# Mutations in a minibinder against bis(5'-nucleosyl)-tetraphosphatase

The target was bacterial bis(5'-nucleosyl)-tetraphosphatase [asymmetrical].

Target sequence: MKVRTLSAGVVVVRREGNAWRCLLLRAFQYWDSPKGQVEPGEKPIEAAVREVREETGIRELNFFLGHEYMETGPYARGKVARYYLAETPGKHVVLGVNPDLGRPEHQEYRWVSFRRARQLASPRVQRVLEWAEQRLRQAGADAAQASGDHGRSAGAGRS

Starting binder: MEEVVRHIRAVIDRMLASPNPRSRRLGRRADAILDRLVAGIGENTDQGQGDHDDMLALIARYLALQ

Here is the predicted structure of the unmutated complex.
Amino acid sequence: MKVRTLSAGVVVVRREGNAWRCLLLRAFQYWDSPKGQVEPGEKPIEAAVREVREETGIRELNFFLGHEYMETGPYARGKVARYYLAETPGKHVVLGVNPDLGRPEHQEYRWVSFRRARQLASPRVQRVLEWAEQRLRQAGADAAQASGDHGRSAGAGRS
Amino acid sequence: MEEVVRHIRAVIDRMLASPNPRSRRLGRRADAILDRLVAGIGENTDQGQGDHDDMLALIARYLALQ
């Protein structure tokens, strides 16, 4: 199957206490991360950031784990969707409105746990959410290991 | 959900009523997709999500002709 279109989006996460929440948007009956088609002359990361802003109003995205991504597809007659992962500091979302009626706005958004997100999403998007959650767990584990190693060194110097 | 379906049906009805044959063809394709989506065909599938995206693209093409 030939690739006919590339869309780019972001699994947007926020901290809530000791847990992560991820943002899902509903268009009709389909839950997904904010994403949209990469335009001519546009880099996929630029499209992803633009689509988050257009669809949710979120302007502040921190790519604290870099620009590594996951792609799904080809699906549905050659569509490929690329997903990045970024954190946002707040929870404020304003669903985009298309004043020209060229594309209906999303009808709903939710900040949900990864477990709940997987229940809402299709299998394709579930794989994206699993990838994102594993990256967050690895980052937490790496930070804890580095802190533990640093603490052991500091403790030895104090003995 | 009923509100978004009413909106989309209204736009498609205008496409189908257009004096422009190209607009009417876009409308017939979009209408067939909407009927499937409302009937639940493709719910929670990649194909259904792609069909929804295609329907919106057809509407966008019509609006660009206006």

Every structure and every effect on binding here was a computational prediction, not a measurement.

## Step 1: T45→E and L63→V

T45→E and L63→V in the binder were expected to lower affinity sharply, leaving the starting design as the incumbent. Loop residue T45 had only grazed target Y30, while L63 in helix 3 had rested on target D100. The variant could not be placed reliably, so the cost of the new charge could not be separated from that of the shorter side chain.

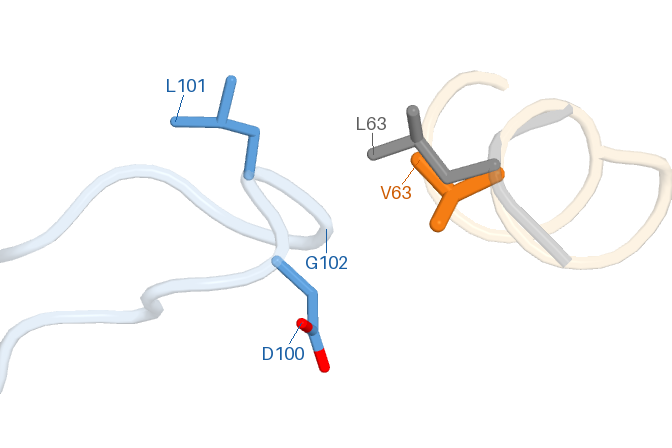
L63→V overlaid on the incumbent's pose, with the old side chain gray, the new one orange and target D100, L101 and G102 blue. Only one of the repeated predictions is pictured each time, with dashes for its possible hydrogen bonds; the text goes by what most predictions agree on, which may be fewer bonds.

## Step 2: R14→N, N44→D and D51→P

Introduced together, R14→N, N44→D and D51→P severely compromised predicted affinity and were dropped. R14 had no consistent partner, N44 had brushed target Y30 and A121–P123, and D51 had formed a salt bridge with target R77. No dependable pose emerged. Proline would remove that bridge and might distort helix 3, though it was not tested alone.

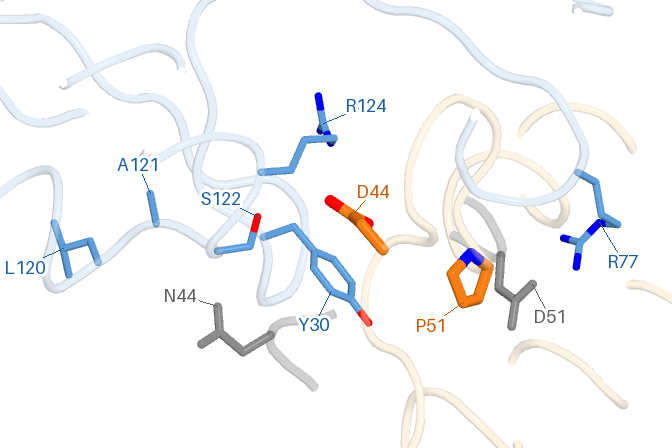
N44→D and D51→P overlaid on the incumbent's pose, near target Y30, R77 and S122.

## Step 3: D46→V

The prediction was that D46→V greatly weakened binding, so the incumbent stayed. Early in helix 3, D46 had lain against target Y75 and paired with the charge of target R124. With valine, the binder's placement became uncertain, suggesting that this site needed the polar interactions of the carboxylate.

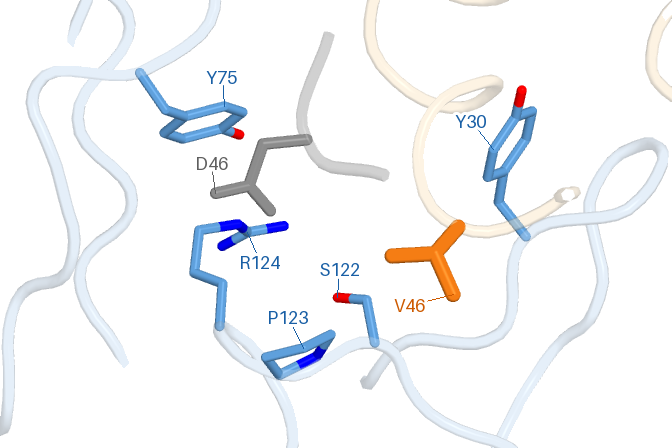
D46→V overlaid on the incumbent's pose, near target Y75, S122 and R124.

## Step 4: V4→L and L37→T

With V4→L and L37→T, the binder was predicted to bind much as before, and neither was kept. Position 4 in helix 1 shifted from target Q107 to F28, while binder M1 picked up Q107. In helix 2, T37 retained target F28 but lost Y30. The packing appeared to rearrange without net benefit.

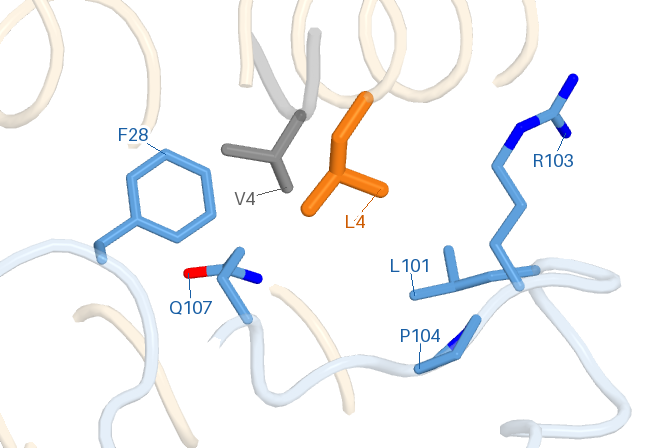
V4→L beside target F28, R103 and Q107.

## Step 5: H7→Q and L37→Q

H7→Q and L37→Q were expected to raise affinity, and the variant became the incumbent. In helix 1, H7 had leaned on target L101, whereas Q7 hydrogen-bonded to target R103. Q37 stayed against target F28 but left Y30. An amide oxygen suits arginine's hydrogen-bond donors, which may have helped, although neither mutation was isolated.

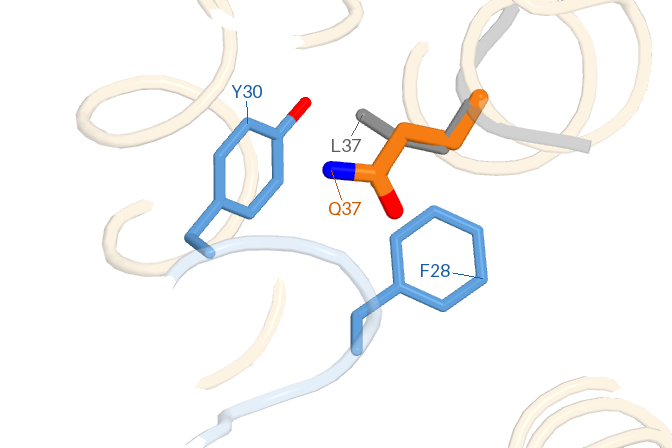
L37→Q beside target F28 and Y30.

## Step 6: M1→Y

Introduced at the binder's N-terminus, M1→Y gave a far poorer predicted affinity and was discarded. Methionine had sat against target F28. Tyrosine reached both F28 and Q29, but binder L56 lost target L101. The bulky ring may have shifted the binder, though these contacts hardly explained so large a loss.

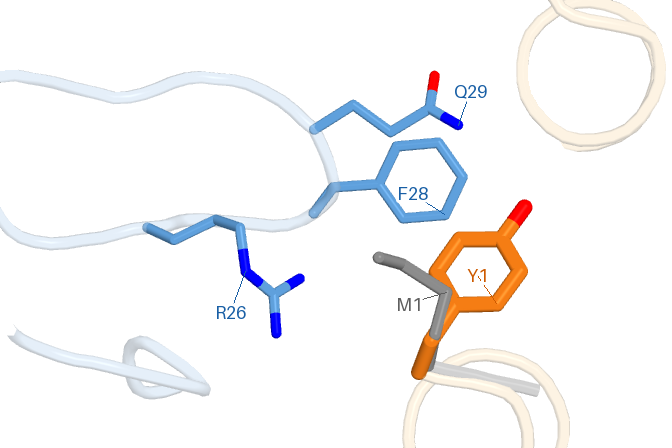
M1→Y beside target R26, F28 and Q29.

## Step 7: N44→I and Q49→S

The computed call was that N44→I with Q49→S weakened binding drastically, and both were set aside. N44 had skimmed target Y30, S122 and P123. Q49 in helix 3 had rested on target Y30 and hydrogen-bonded to D32 and R124. The variant had no trustworthy pose. Serine was perhaps too short for that site, but the isoleucine could also have contributed.

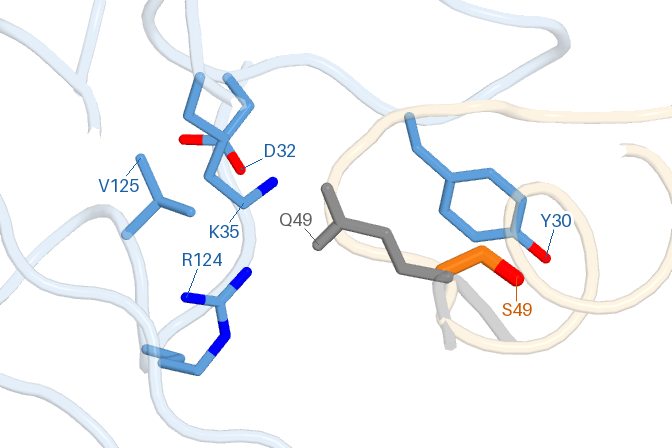
Q49→S overlaid on the incumbent's pose, near target Y30, D32 and R124.

## Step 8: D46→P and D54→P

Carrying D46→P and D54→P, the binder was predicted to bind far less readily, and the incumbent stood. D46 had formed a salt bridge with target R124, and D54 with target K79. No reliable complex was modelled. Proline lacks both a charge and a backbone NH, so the pair probably cost those bridges and strained helix 3.

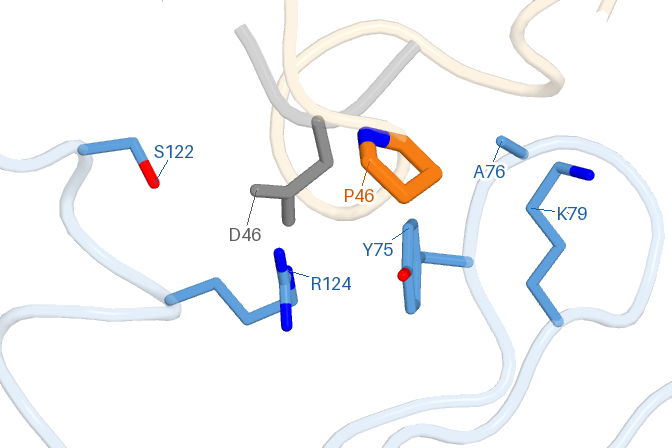
D46→P overlaid on the incumbent's pose, near target Y75, S122 and R124.

## Step 9: Q7→T

Q7→T in the binder was expected to raise affinity and was carried forward. Threonine gave up the hydrogen bond to target R103 and instead nestled against L101 and R103. Binder V4 and I8 gained target F28, and I8 also reached target L101, which binder L56 and I59 lost. Binder D53 no longer sat near the like charge of target E105. The shorter side chain may have let helix 1 settle closer.

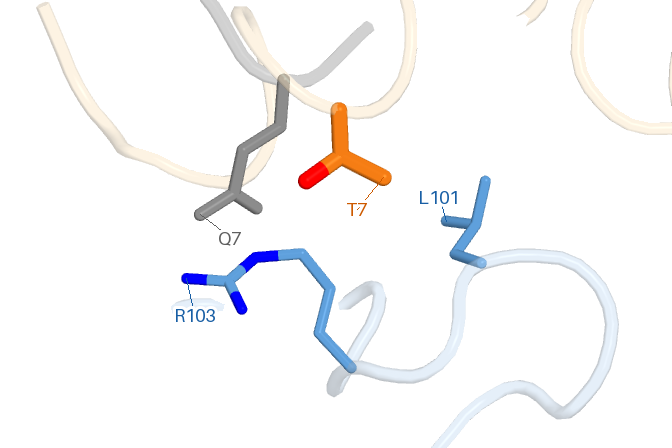
Q7→T beside target L101 and R103.

## Step 10: L56→F

Introduced into helix 3, L56→F compromised predicted affinity, so leucine stayed. L56 had contacted target E105, and phenylalanine kept that contact while adding target L101. The contacts did not explain the loss, but they showed that extra packing need not improve a design.

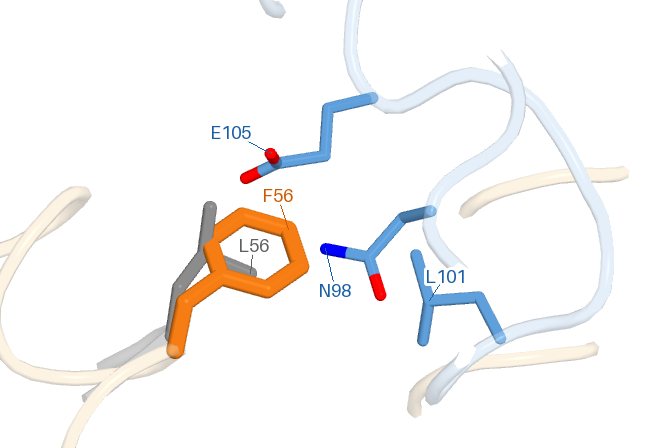
L56→F beside target N98, L101 and E105.

## Step 11: Q37→V and H52→M

The prediction was that Q37→V with H52→M left binding essentially unchanged, and neither was adopted. V37 retained target F28 and added a backbone hydrogen bond to Q29. In helix 3, M52 covered target F28 and Y30 as histidine had, plus A27. Binder G40, N44 and D46 gained hydrogen bonds, while G42 and E43 lost their target contacts, so the changes may have cancelled.

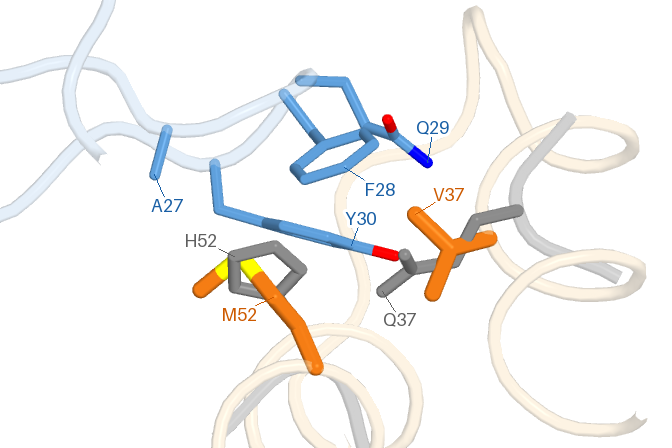
H52→M and Q37→V beside target A27, F28, Q29 and Y30.

## Step 12: V4→I

With V4→I, the binder was modelled as binding about as before, and valine remained. Isoleucine kept target R103 and Q107 but lost F28. Binder I8 and L34 also came away from F28, and I8 from target L101. This packing was apparently dispensable.

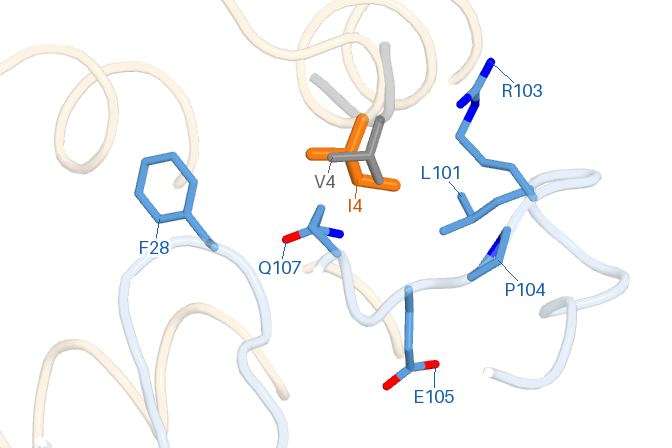
V4→I beside target F28, L101, R103 and Q107.

## Step 13: I8→N, G40→H and D53→E

I8→N, G40→H and D53→E were expected to raise affinity, and all entered the incumbent. N8 exchanged packing against target F28 and L101 for a hydrogen bond to R103. H40 in helix 2 lightly touched target Q29, where glycine had no steady partner. Binder G42 moved its backbone hydrogen bond from target Y30 to Q29, and binder N44 bonded to the backbone of target L120 and A121.

In helix 3, D53 had scarcely reached target K79. E53 formed salt bridges with target K35 and K79 and a hydrogen bond to Y75, despite approaching the negative D32. Glutamate's extra reach plausibly helped, but the gain belonged to the set.

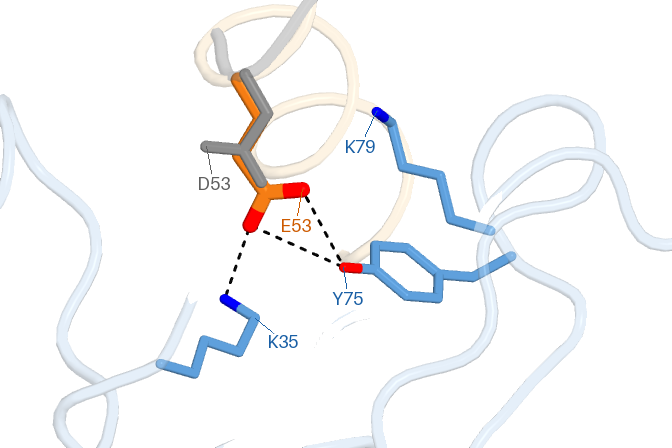
D53→E beside target K35, Y75 and K79.

## Step 14: N8→D and E43→H

Introduced together, N8→D and E43→H improved predicted affinity and were kept. The hydrogen bond from position 8 to target R103 became a salt bridge, while loop position 43 remained marginal near target Q29. Binder Q37 gained packing and a hydrogen bond with target Y30. Binder V4 left target F28 for R103, which binder T7 largely released. Charge pairing was a likely contributor, though it was not isolated.

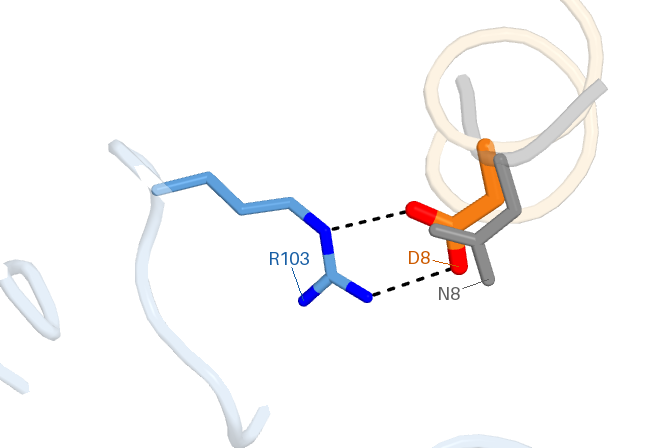
N8→D beside target R103.

## Step 15: Q37→L and Q49→M

The computed call was that Q37→L with Q49→M left binding about the same, so both glutamines stayed. L37 held target F28 but lost Y30, and binder V4 lost target R103. M49 gave up hydrogen bonds to target D32 and R124, lying instead against Y30, D32 and V125. A long nonpolar side chain may have compensated by filling the space, as serine could not.

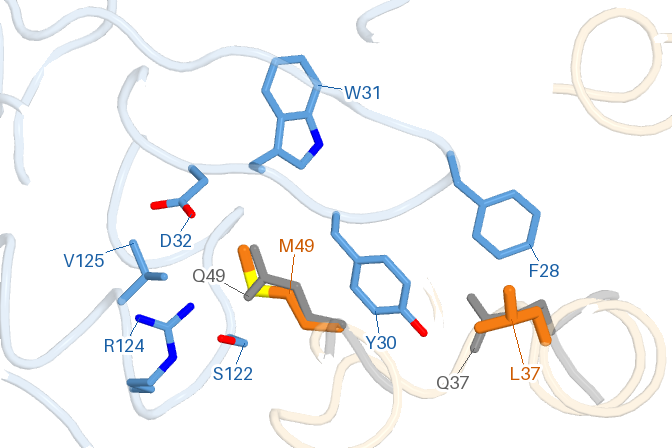
Q49→M and Q37→L beside target F28, Y30, D32, R124 and V125.

## Step 16: V4→Y and E53→Y

Carrying V4→Y and E53→Y, the binder was predicted to bind less readily, and the pair was dropped. Y4 added target F28 to its contacts with R103 and Q107. Y53 hydrogen-bonded to the target's own Q37, replacing the links to target K35, K79 and Y75. Losing the salt bridges was a plausible cause, as was the bulk at position 4.

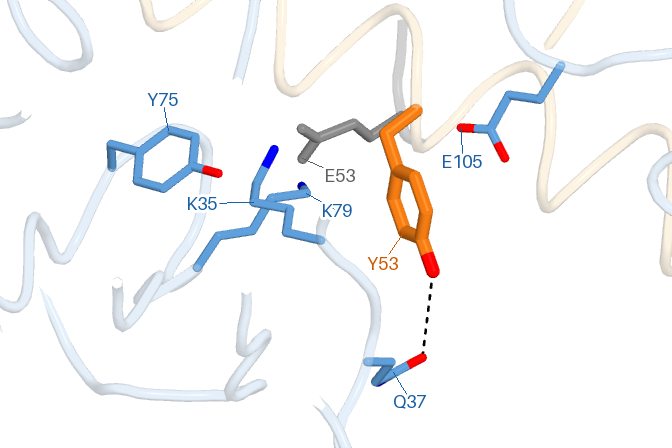
E53→Y beside target K35, Q37, Y75 and K79.

## Step 17: D54→I

D54→I in the binder was expected to leave affinity roughly intact and was not retained. The salt bridge to target K79 gave way to packing against R77 and K79. Arginine and lysine have long aliphatic stems, which may have let a hydrophobic contact stand in for the charge pair.

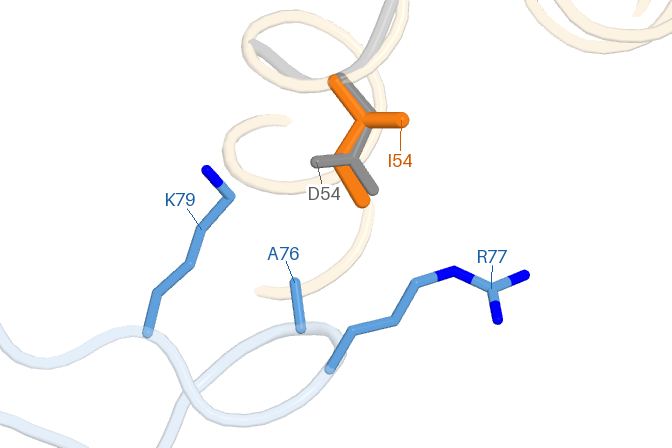
D54→I beside target A76, R77 and K79.

## Step 18: T7→V, D8→Q and H52→F

Introduced together, T7→V, D8→Q and H52→F gave a much lower predicted affinity and were rejected. V7 grazed target R103 as threonine had, and F52 kept histidine's contacts with target A27, F28 and Y30. Q8, however, lost the R103 salt bridge and found no stable partner. Binder V4 moved from target R103 to F28, and binder L56 and I59 left target L101, although binder D54 gained a bridge to target R4. The lost charge at position 8 was the clearest suspect, but it was not tested alone.

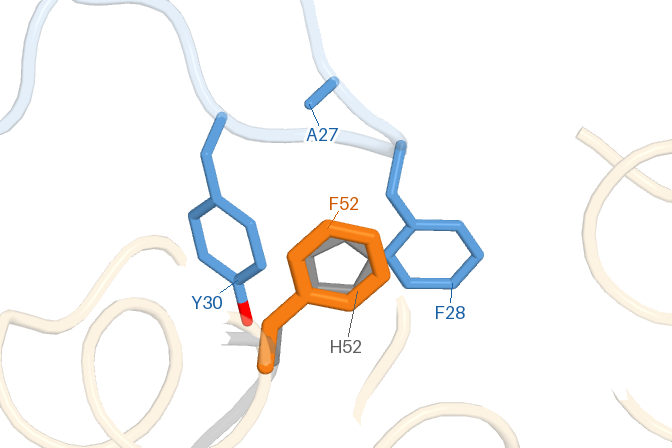
H52→F beside target A27, F28 and Y30.

## Step 19: M1→N and V4→F

The prediction was that M1→N with V4→F weakened binding, and the incumbent held. M1 had covered target F28 and Q29, whereas N1 only skirted target R26 and Q107. F4 kept target R103 and Q107 and added P104, while binder Q37 lost its packing against target Y30. Either the lost methionine packing or the larger ring could have been responsible.

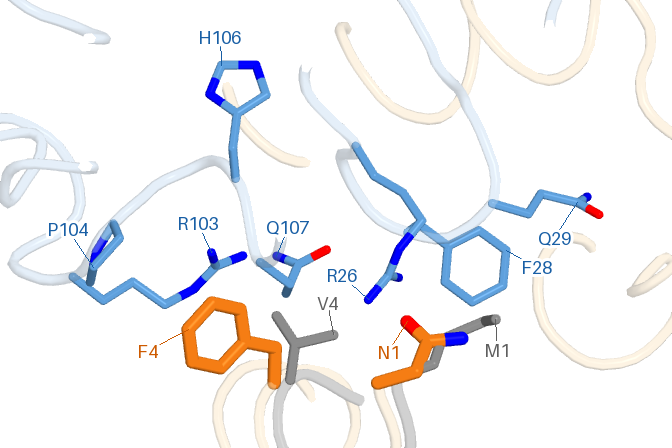
V4→F and M1→N beside target R26, F28, Q29, R103, P104 and Q107.

## The final design

The variant from step 14 ranked highest, with predicted binding far better than the start's. It carried H7→T, I8→D, L37→Q, G40→H, E43→H and D53→E.

Final binder: MEEVVRTDRAVIDRMLASPNPRSRRLGRRADAILDRQVAHIGHNTDQGQGDHEDMLALIARYLALQ

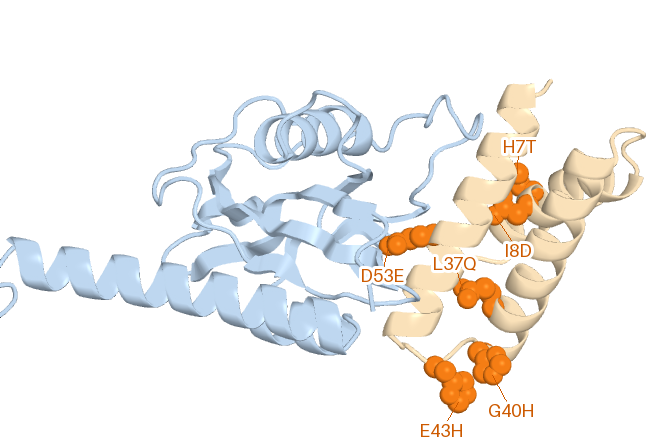
The final complex, with the target pale blue, the binder pale orange and side chains that differ from the start as orange spheres.

## What the target wanted from a binder

The predictions favored acidic binder residues facing the target's basic ones: D8 at R103, D46 at R124, D51 at R77, and the longer E53 between K35 and K79. D46 had the most direct support, and in the final model it hydrogen-bonded to target S122 and the R124 backbone. The evidence for the others came from combined mutations. Binder position 54 accepted either aspartate or isoleucine.

Around target F28 and Y30, the favored binder packed with M1, V5, Q37, I41, Q49 and H52. Position 37 was permissive, and methionine was tolerated at 49 and 52 in paired mutations. Near target L101, R103 and Q107, the predictions preferred modest binder side chains: valine or a similar aliphatic residue at 4, threonine at 7 and leucine at 56.

The predictions disfavored valine at binder position 46, tyrosine at 1 and phenylalanine at 56. With less certainty, because other mutations came alongside, they also argued against prolines in helix 3, a short serine at 49, aromatics at 4, and removing the negative charge at 8 or 53.